Designing a nanobody against a START-like domain-containing protein

The target is a START-like domain-containing protein from Candidatus Karelsulcia muelleri.

Target sequence: MREKINFEFRMNSSIKILYNYISAPANMTEWFADNVIYLSNRYIFTWNGYEETCFLIKKKTDKYVRYRWEQDIDNLYYFELFLEKEKFTKNIYLIITDFAKKNEIEESKMWWENKIKILRKLLRL

Starting nanobody, numbered sequentially rather than by an antibody scheme: QLQLVESGGGLVQAGGSMRLSCAASRNTRIIVPGWHRQAPGKQRELVAKIRPPRIFFADSVKGRFTISRDNTKNTVYLQMNSLKVEDTAVYYCAADDDYSDEIYWGQGTQVTVSS

This is the structural model for those sequences.
Amino acid sequence: MREKINFEFRMNSSIKILYNYISAPANMTEWFADNVIYLSNRYIFTWNGYEETCFLIKKKTDKYVRYRWEQDIDNLYYFELFLEKEKFTKNIYLIITDFAKKNEIEESKMWWENKIKILRKLLRL
Amino acid sequence: QLQLVESGGGLVQAGGSMRLSCAASRNTRIIVPGWHRQAPGKQRELVAKIRPPRIFFADSVKGRFTISRDNTKNTVYLQMNSLKVEDTAVYYCAADDDYSDEIYWGQGTQVTVSS
């Protein structure tokens, strides 16, 4: 059984720009996957020739997007990219919710950290 | 009940390649598709599995094996390249139901790598 996990990353870019990078196929192709196609309410992601389909479950413009892998269509697991701007510091955070088995949590964290590293470099953060 | 059937095993020379296939017995999605292997006298070990967006590989096969899925055929593939004698084992397809913690196993297919 997978456990809910959260990762928080400080980002040095605007909410509007970041929202495009977490939701738009063209922008997600720059950091999240090698290729992203949106067709018939499905996101088709490719990594090194491996292809996986993802459904958009929920979104709120300039706030968050929630995705579910096709293999999880019959269960409750998802991943979510959530944008928050701190009221006092004006710092912007990308908060990632994911689900992982206990023995897979560290690998999941490393995977997300590597993706965020690419995104930060792209946005010159 | 979900049943998994492996195919594609056999004899291959070291340095060669082989592709294993795993088909589901009914038209349902395979949950967390994976491959395990068991060499003579050893315990069953994970070879590769798909947990989107991540693919897990045993260290002994990284860079040589790839795993893929064709959901339109309910089929999972293991492509094995640069095979070594130590890759000789019975290879099992596995589906993991993370929600219920049930694991579904295929019958196994023998892969024999000769020098």

All structures and binding changes described here are computed, and none has been checked by experiment.

What does p.Pro53Leu + p.Ile55Trp do to the starting nanobody? It is predicted to weaken binding. In the parent's CDR2 loop, Pro53 nestles against target Trp47, Trp69 and Trp111, while Ile55 rests on target Tyr50. The mutant cannot be placed reliably, so its contacts are unknown, but the larger side chains may fit this aromatic surface poorly.

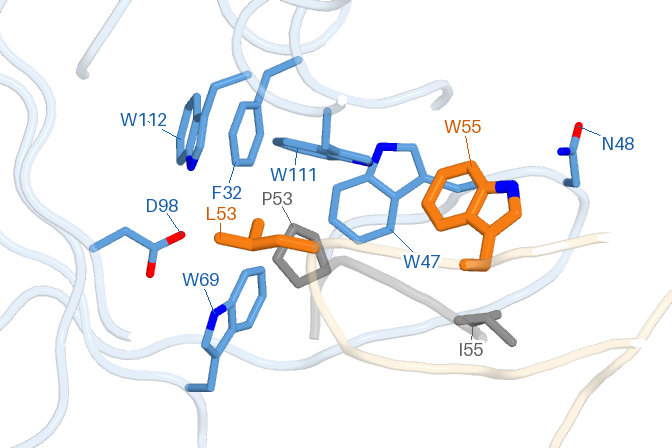
Binder p.Pro53Leu + p.Ile55Trp near target Trp47, Trp69 and Trp111, with old side chains gray, new ones orange and target residues blue. Throughout, dashed lines are the polar contacts of just the one model drawn; only those that persist from model to model count as bonds in the text.

How does p.Ile31Tyr + p.Arg54Leu fare? This mutant is predicted to improve binding and becomes the parent. In CDR1, Ile31 only grazes target Gln71, whereas Tyr31 makes a backbone hydrogen bond to it. Binder position 54 gives up a salt bridge with target Asp98 and a hydrogen bond to target Ser108, and now lies against target Glu107, Ser108 and Trp111. Leucine plausibly suits the tryptophan ring, though either substitution could be responsible.

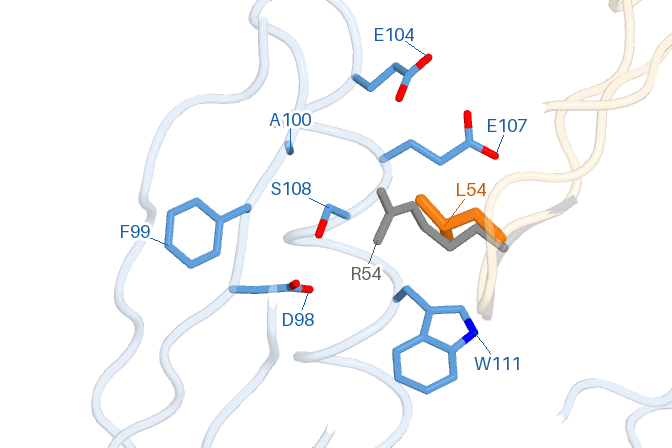
Binder p.Arg54Leu beside target Asp98, Glu107, Ser108 and Trp111.

What follows from p.Arg51Glu + p.Pro52Phe in CDR2? The pair is predicted to impair binding severely. The parent's Arg51 forms a salt bridge with target Glu104, despite the positive target Arg2 and Lys101 nearby. Its Pro52 touches target Glu52 and Trp69, with a backbone hydrogen bond to the latter. No dependable pose emerges, perhaps because of the reversed charge, the added bulk or both.

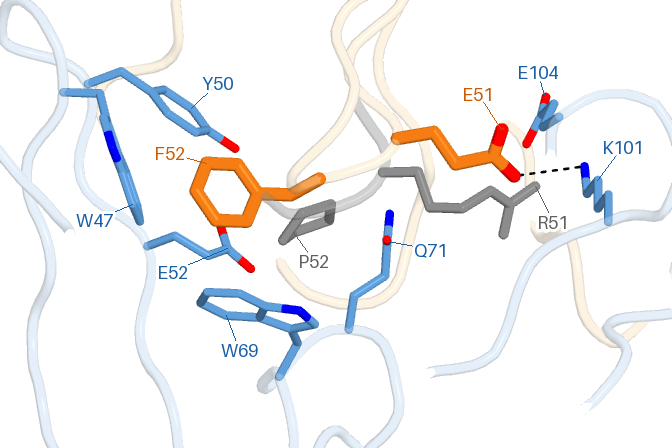
Binder p.Arg51Glu + p.Pro52Phe with target Glu52, Trp69, Lys101 and Glu104.

What about p.Val32Ser + p.Leu54Arg? Predicted binding is about the same, and the parent stays. Binder position 32 loses a marginal contact with target Gln71. The restored Arg54 keeps leucine's packing partners and adds a salt bridge with target Glu104, while binder Arg29 loses one with target Glu70. Gains and losses may cancel.

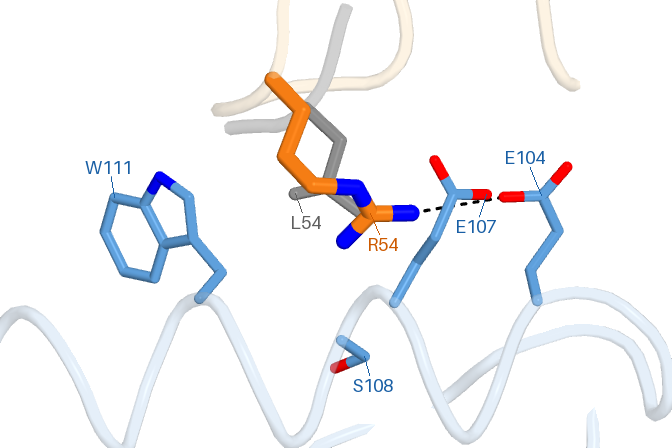
Binder p.Leu54Arg among target Glu104, Glu107, Ser108 and Trp111.

How does p.Arg51Tyr + p.Pro52Ile compare with the parent? It is predicted to weaken binding greatly, and its position on the target is uncertain. Tyrosine cannot reproduce arginine's charge pairing with target Glu104, and isoleucine lacks the ring by which proline restrains the loop. Either difference could matter.

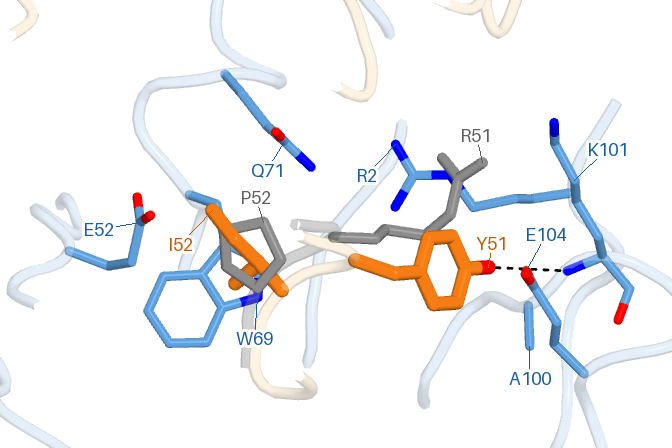
Binder p.Arg51Tyr + p.Pro52Ile near target Glu52, Trp69 and Glu104.

What is the effect of p.Arg51Ser + p.Leu54Arg? These substitutions are predicted to impair binding, with no trustworthy pose. Since binder Arg54 is tolerated alongside Ser32, suspicion falls on Ser51, which is short, neutral and unable to form a salt bridge with target Glu104.

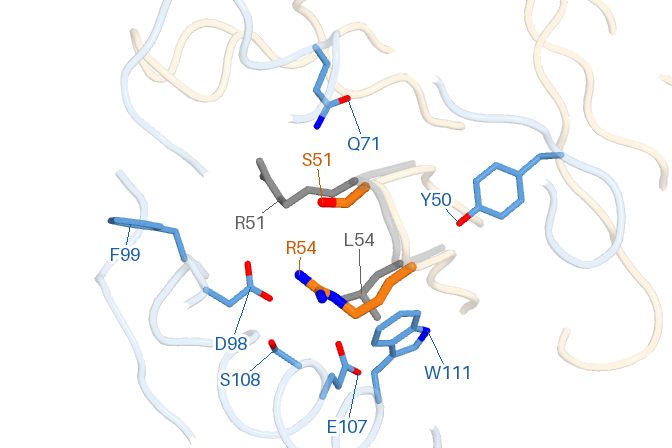
Binder p.Arg51Ser + p.Leu54Arg with target Tyr50, Gln71, Glu107 and Trp111.

What happens with p.Lys49Arg + p.Phe56Lys, both in CDR2? Binding is predicted to weaken. Binder Arg49 preserves lysine's salt bridge with target Glu104. However, the parent's Phe56 lies against target Glu104 and Glu107, whereas Lys56 scarcely reaches the latter. The ring's packing may be worth more than another positive charge, even beside acidic residues.

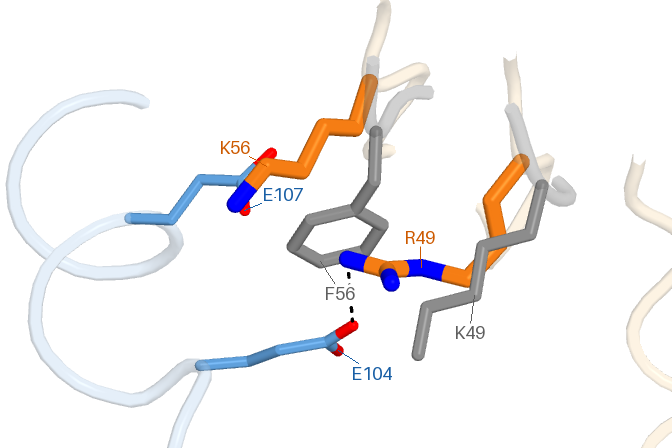
Binder p.Lys49Arg + p.Phe56Lys beside target Glu104 and Glu107.

Does p.Lys49Asn + p.Arg51Gln help or hurt? It is predicted to impair binding sharply. Both parent side chains form salt bridges with target Glu104, which neutral amides cannot do. Lost charge attraction is a reasonable explanation, although the mutant's structure is too uncertain to show it.

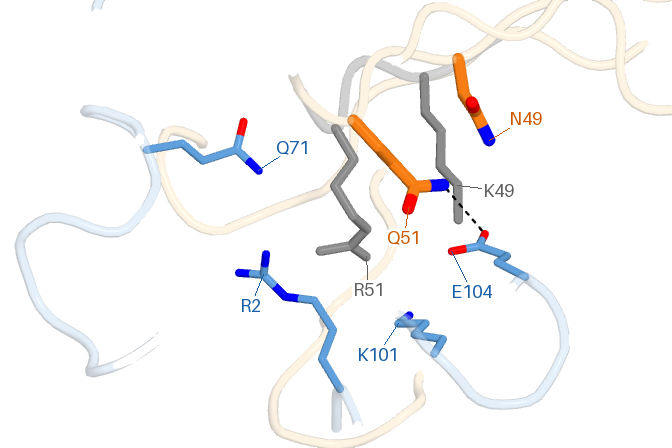
Binder p.Lys49Asn + p.Arg51Gln near target Arg2, Gln71, Lys101 and Glu104.

What results from p.Lys49Asn + p.Pro52Phe? This combination is predicted to weaken binding greatly and yields no reliable pose. Keeping binder Arg51 is evidently not enough. The mutant removes the other charged partner of target Glu104 and puts a large ring where proline meets target Trp69, and the two effects cannot be separated.

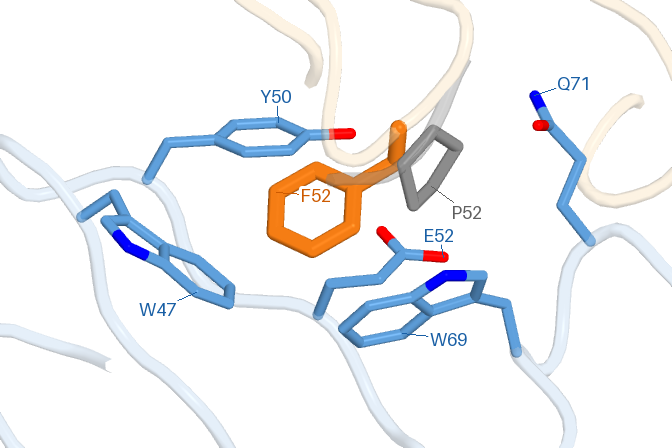
Binder p.Pro52Phe with target Trp47, Tyr50, Glu52, Trp69 and Gln71.

How does p.Ile50Arg + p.Pro52Phe turn out? It is predicted to impair binding. Binder position 50 trades packing on target Tyr50 and a backbone hydrogen bond to target Gln71 for a salt bridge with target Glu52. Binder Phe52 reaches target Trp47, but binder Pro53 loses that contact, and binder Ile55 leaves target Tyr50. The new contacts seem to come at the expense of existing aromatic packing.

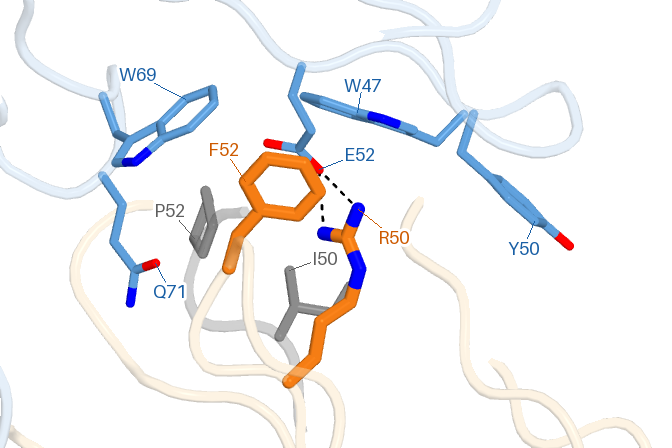
Binder p.Ile50Arg + p.Pro52Phe beside target Trp47, Tyr50, Glu52 and Trp69.

What does p.Pro52Val + p.Asp97Thr do? It is predicted to strengthen binding greatly and becomes the parent. Binder Val52 loses proline's backbone hydrogen bond but touches target Gln71 as well as target Glu52 and Trp69. In CDR3, Thr97 makes a backbone hydrogen bond to target Lys101, where Asp97 has no lasting partner. The nanobody also shifts: its Arg29 moves from target Glu70 to Asp74, and its Tyr31 settles against target Arg2 and Lys101. The benefit may lie in this whole rearrangement.

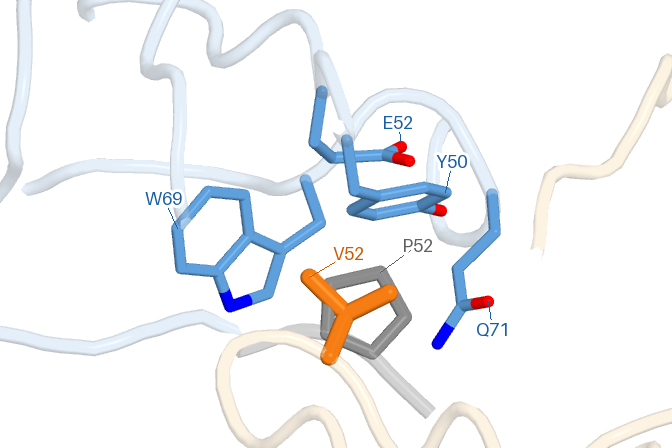
Binder p.Pro52Val among target Tyr50, Glu52, Trp69 and Gln71.

What comes of p.Tyr31Ile + p.Lys49Trp? The pair is predicted to impair binding severely. The parent's Tyr31 presses against target Arg2, Lys101 and Glu104 and hydrogen-bonds to that glutamate, while Ile31 makes only glancing contacts. Binder Trp49 offers packing in place of lysine's salt bridge, which in this parent is with target Glu107. Nonpolar contact appears a poor exchange on this charged surface.

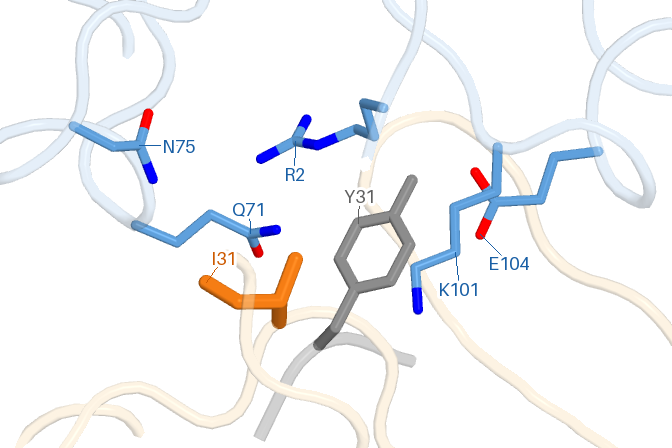
Binder p.Tyr31Ile near target Arg2, Gln71, Asn75, Lys101 and Glu104.

How does the parent respond to p.Ile55Asn + p.Ser100Met? Binding is predicted to weaken greatly. Binder Ile55 covers target Tyr50, and Ser100 in CDR3 makes a backbone hydrogen bond to target Lys101, but neither replacement holds a stable contact. The pose moves, taking binder Tyr31 off target Arg2 and Lys101. One or both original residues probably help hold the parent's orientation.

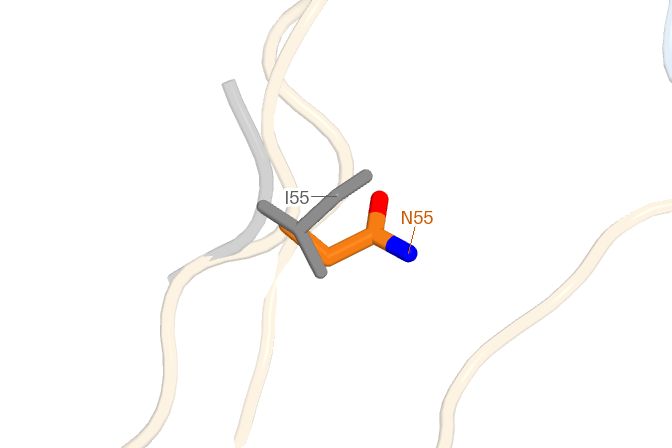
Binder p.Ile55Asn, with the parent overlaid on the mutant's pose and no target residue near enough to draw.

What is expected of p.Val32Ser + p.Leu54Tyr? It is predicted to impair binding. Binder Tyr54 meets target Glu107 and Trp111 just as leucine does. Binder position 32 loses a faint touch on target Glu104, and binder Tyr31 stops packing there. These small differences do not clearly explain the result.

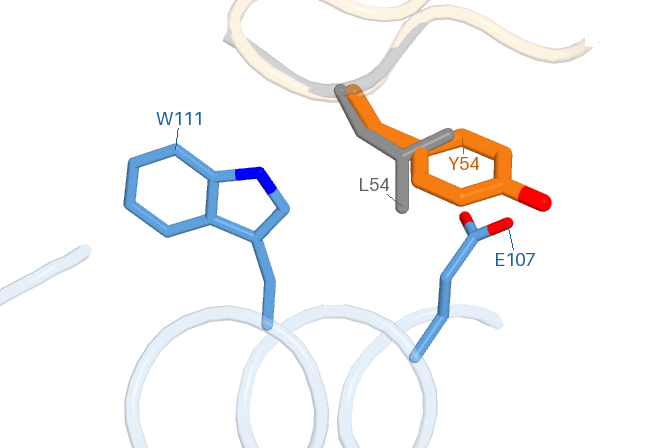
Binder p.Leu54Tyr beside target Glu107 and Trp111.

And what of p.Val32Ser + p.Ile50Val? This mutant is predicted to improve binding and becomes the parent. Binder Val50 keeps the contact with target Tyr50, while Ser32 has no steady partner. The nanobody's framework Asn71 gains hydrogen bonds to target Glu52 and Glu70, although its Lys49 loses the salt bridge with target Glu107. The preceding mutant also carries Ser32, so the contrast points to positions 50 and 54. A smaller residue at 50 may let the framework approach.

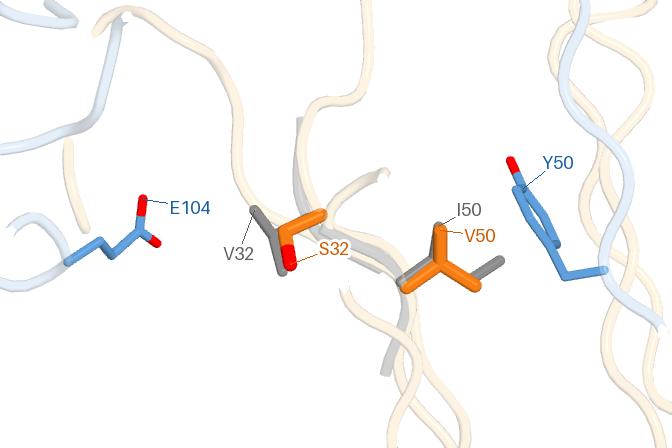
Binder p.Val32Ser + p.Ile50Val with target Tyr50 and Glu104.

What does p.Val52Tyr + p.Leu54Tyr bring? It is predicted to weaken binding sharply. Binder Tyr52 gains a hydrogen bond to target Asp72 but lacks valine's contact with target Tyr50, and binder Asn71 loses its bond to target Glu70. Binder Tyr54 again adds no partner. The rings may be too bulky for a close fit.

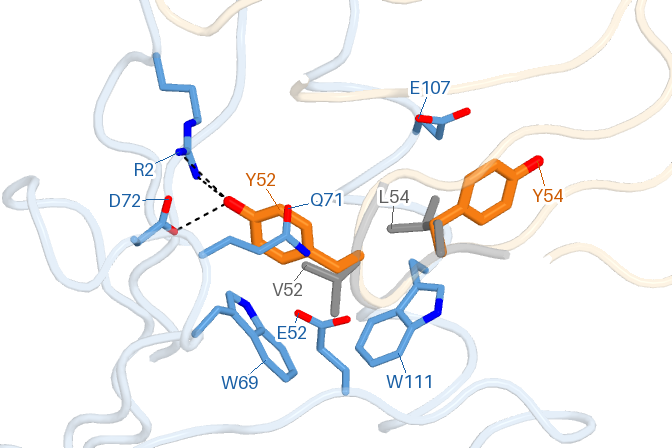
Binder p.Val52Tyr + p.Leu54Tyr near target Trp69, Asp72, Glu107 and Trp111.

The best design overall carries p.Ile31Tyr + p.Val32Ser + p.Ile50Val + p.Pro52Val + p.Arg54Leu + p.Asp97Thr. Together these are predicted to strengthen binding greatly over the start, with a confidently modelled interface.

Its sequence: QLQLVESGGGLVQAGGSMRLSCAASRNTRIYSPGWHRQAPGKQRELVAKVRVPLIFFADSVKGRFTISRDNTKNTVYLQMNSLKVEDTAVYYCAADTDYSDEIYWGQGTQVTVSS

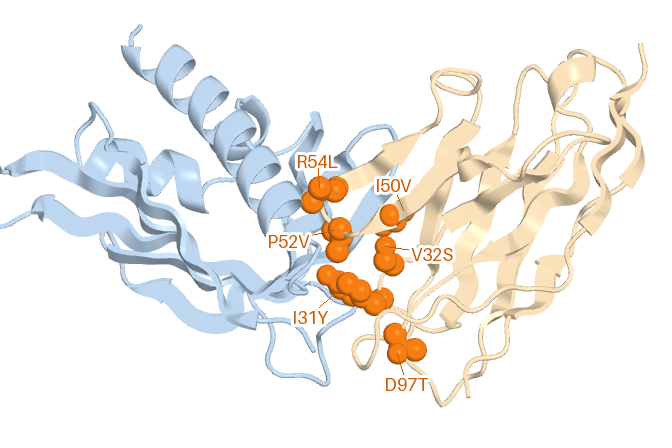
The whole final complex, with the target pale blue, the binder pale orange and side chains that differ from the start as orange spheres.

For this target, the predictions favor a compact, nonpolar CDR2. Binder Val50, Val52, Pro53, Leu54 and Ile55 cover the aromatic surface formed by target Trp47, Tyr50, Trp69 and Trp111. Around it they favor matched charges: binder Arg51 with target Glu104 and Glu107, binder Arg29 with target Asp74, and binder Asp96, Asp98 and Asp101 with target Arg2 and Lys101. Binder Tyr31 supplies both a ring and a hydrogen bond, and further hydrogen bonds come from framework Arg69 and Asn71 and from backbone contacts at binder positions 97 and 100.

In the binder, the predictions disfavor replacing Arg51, putting aromatic rings at 52 or 54, enlarging Pro53 and Ile55 together, and giving up Tyr31, Ile55 or Phe56. Because every mutant carries two substitutions, these preferences for individual positions remain inferences.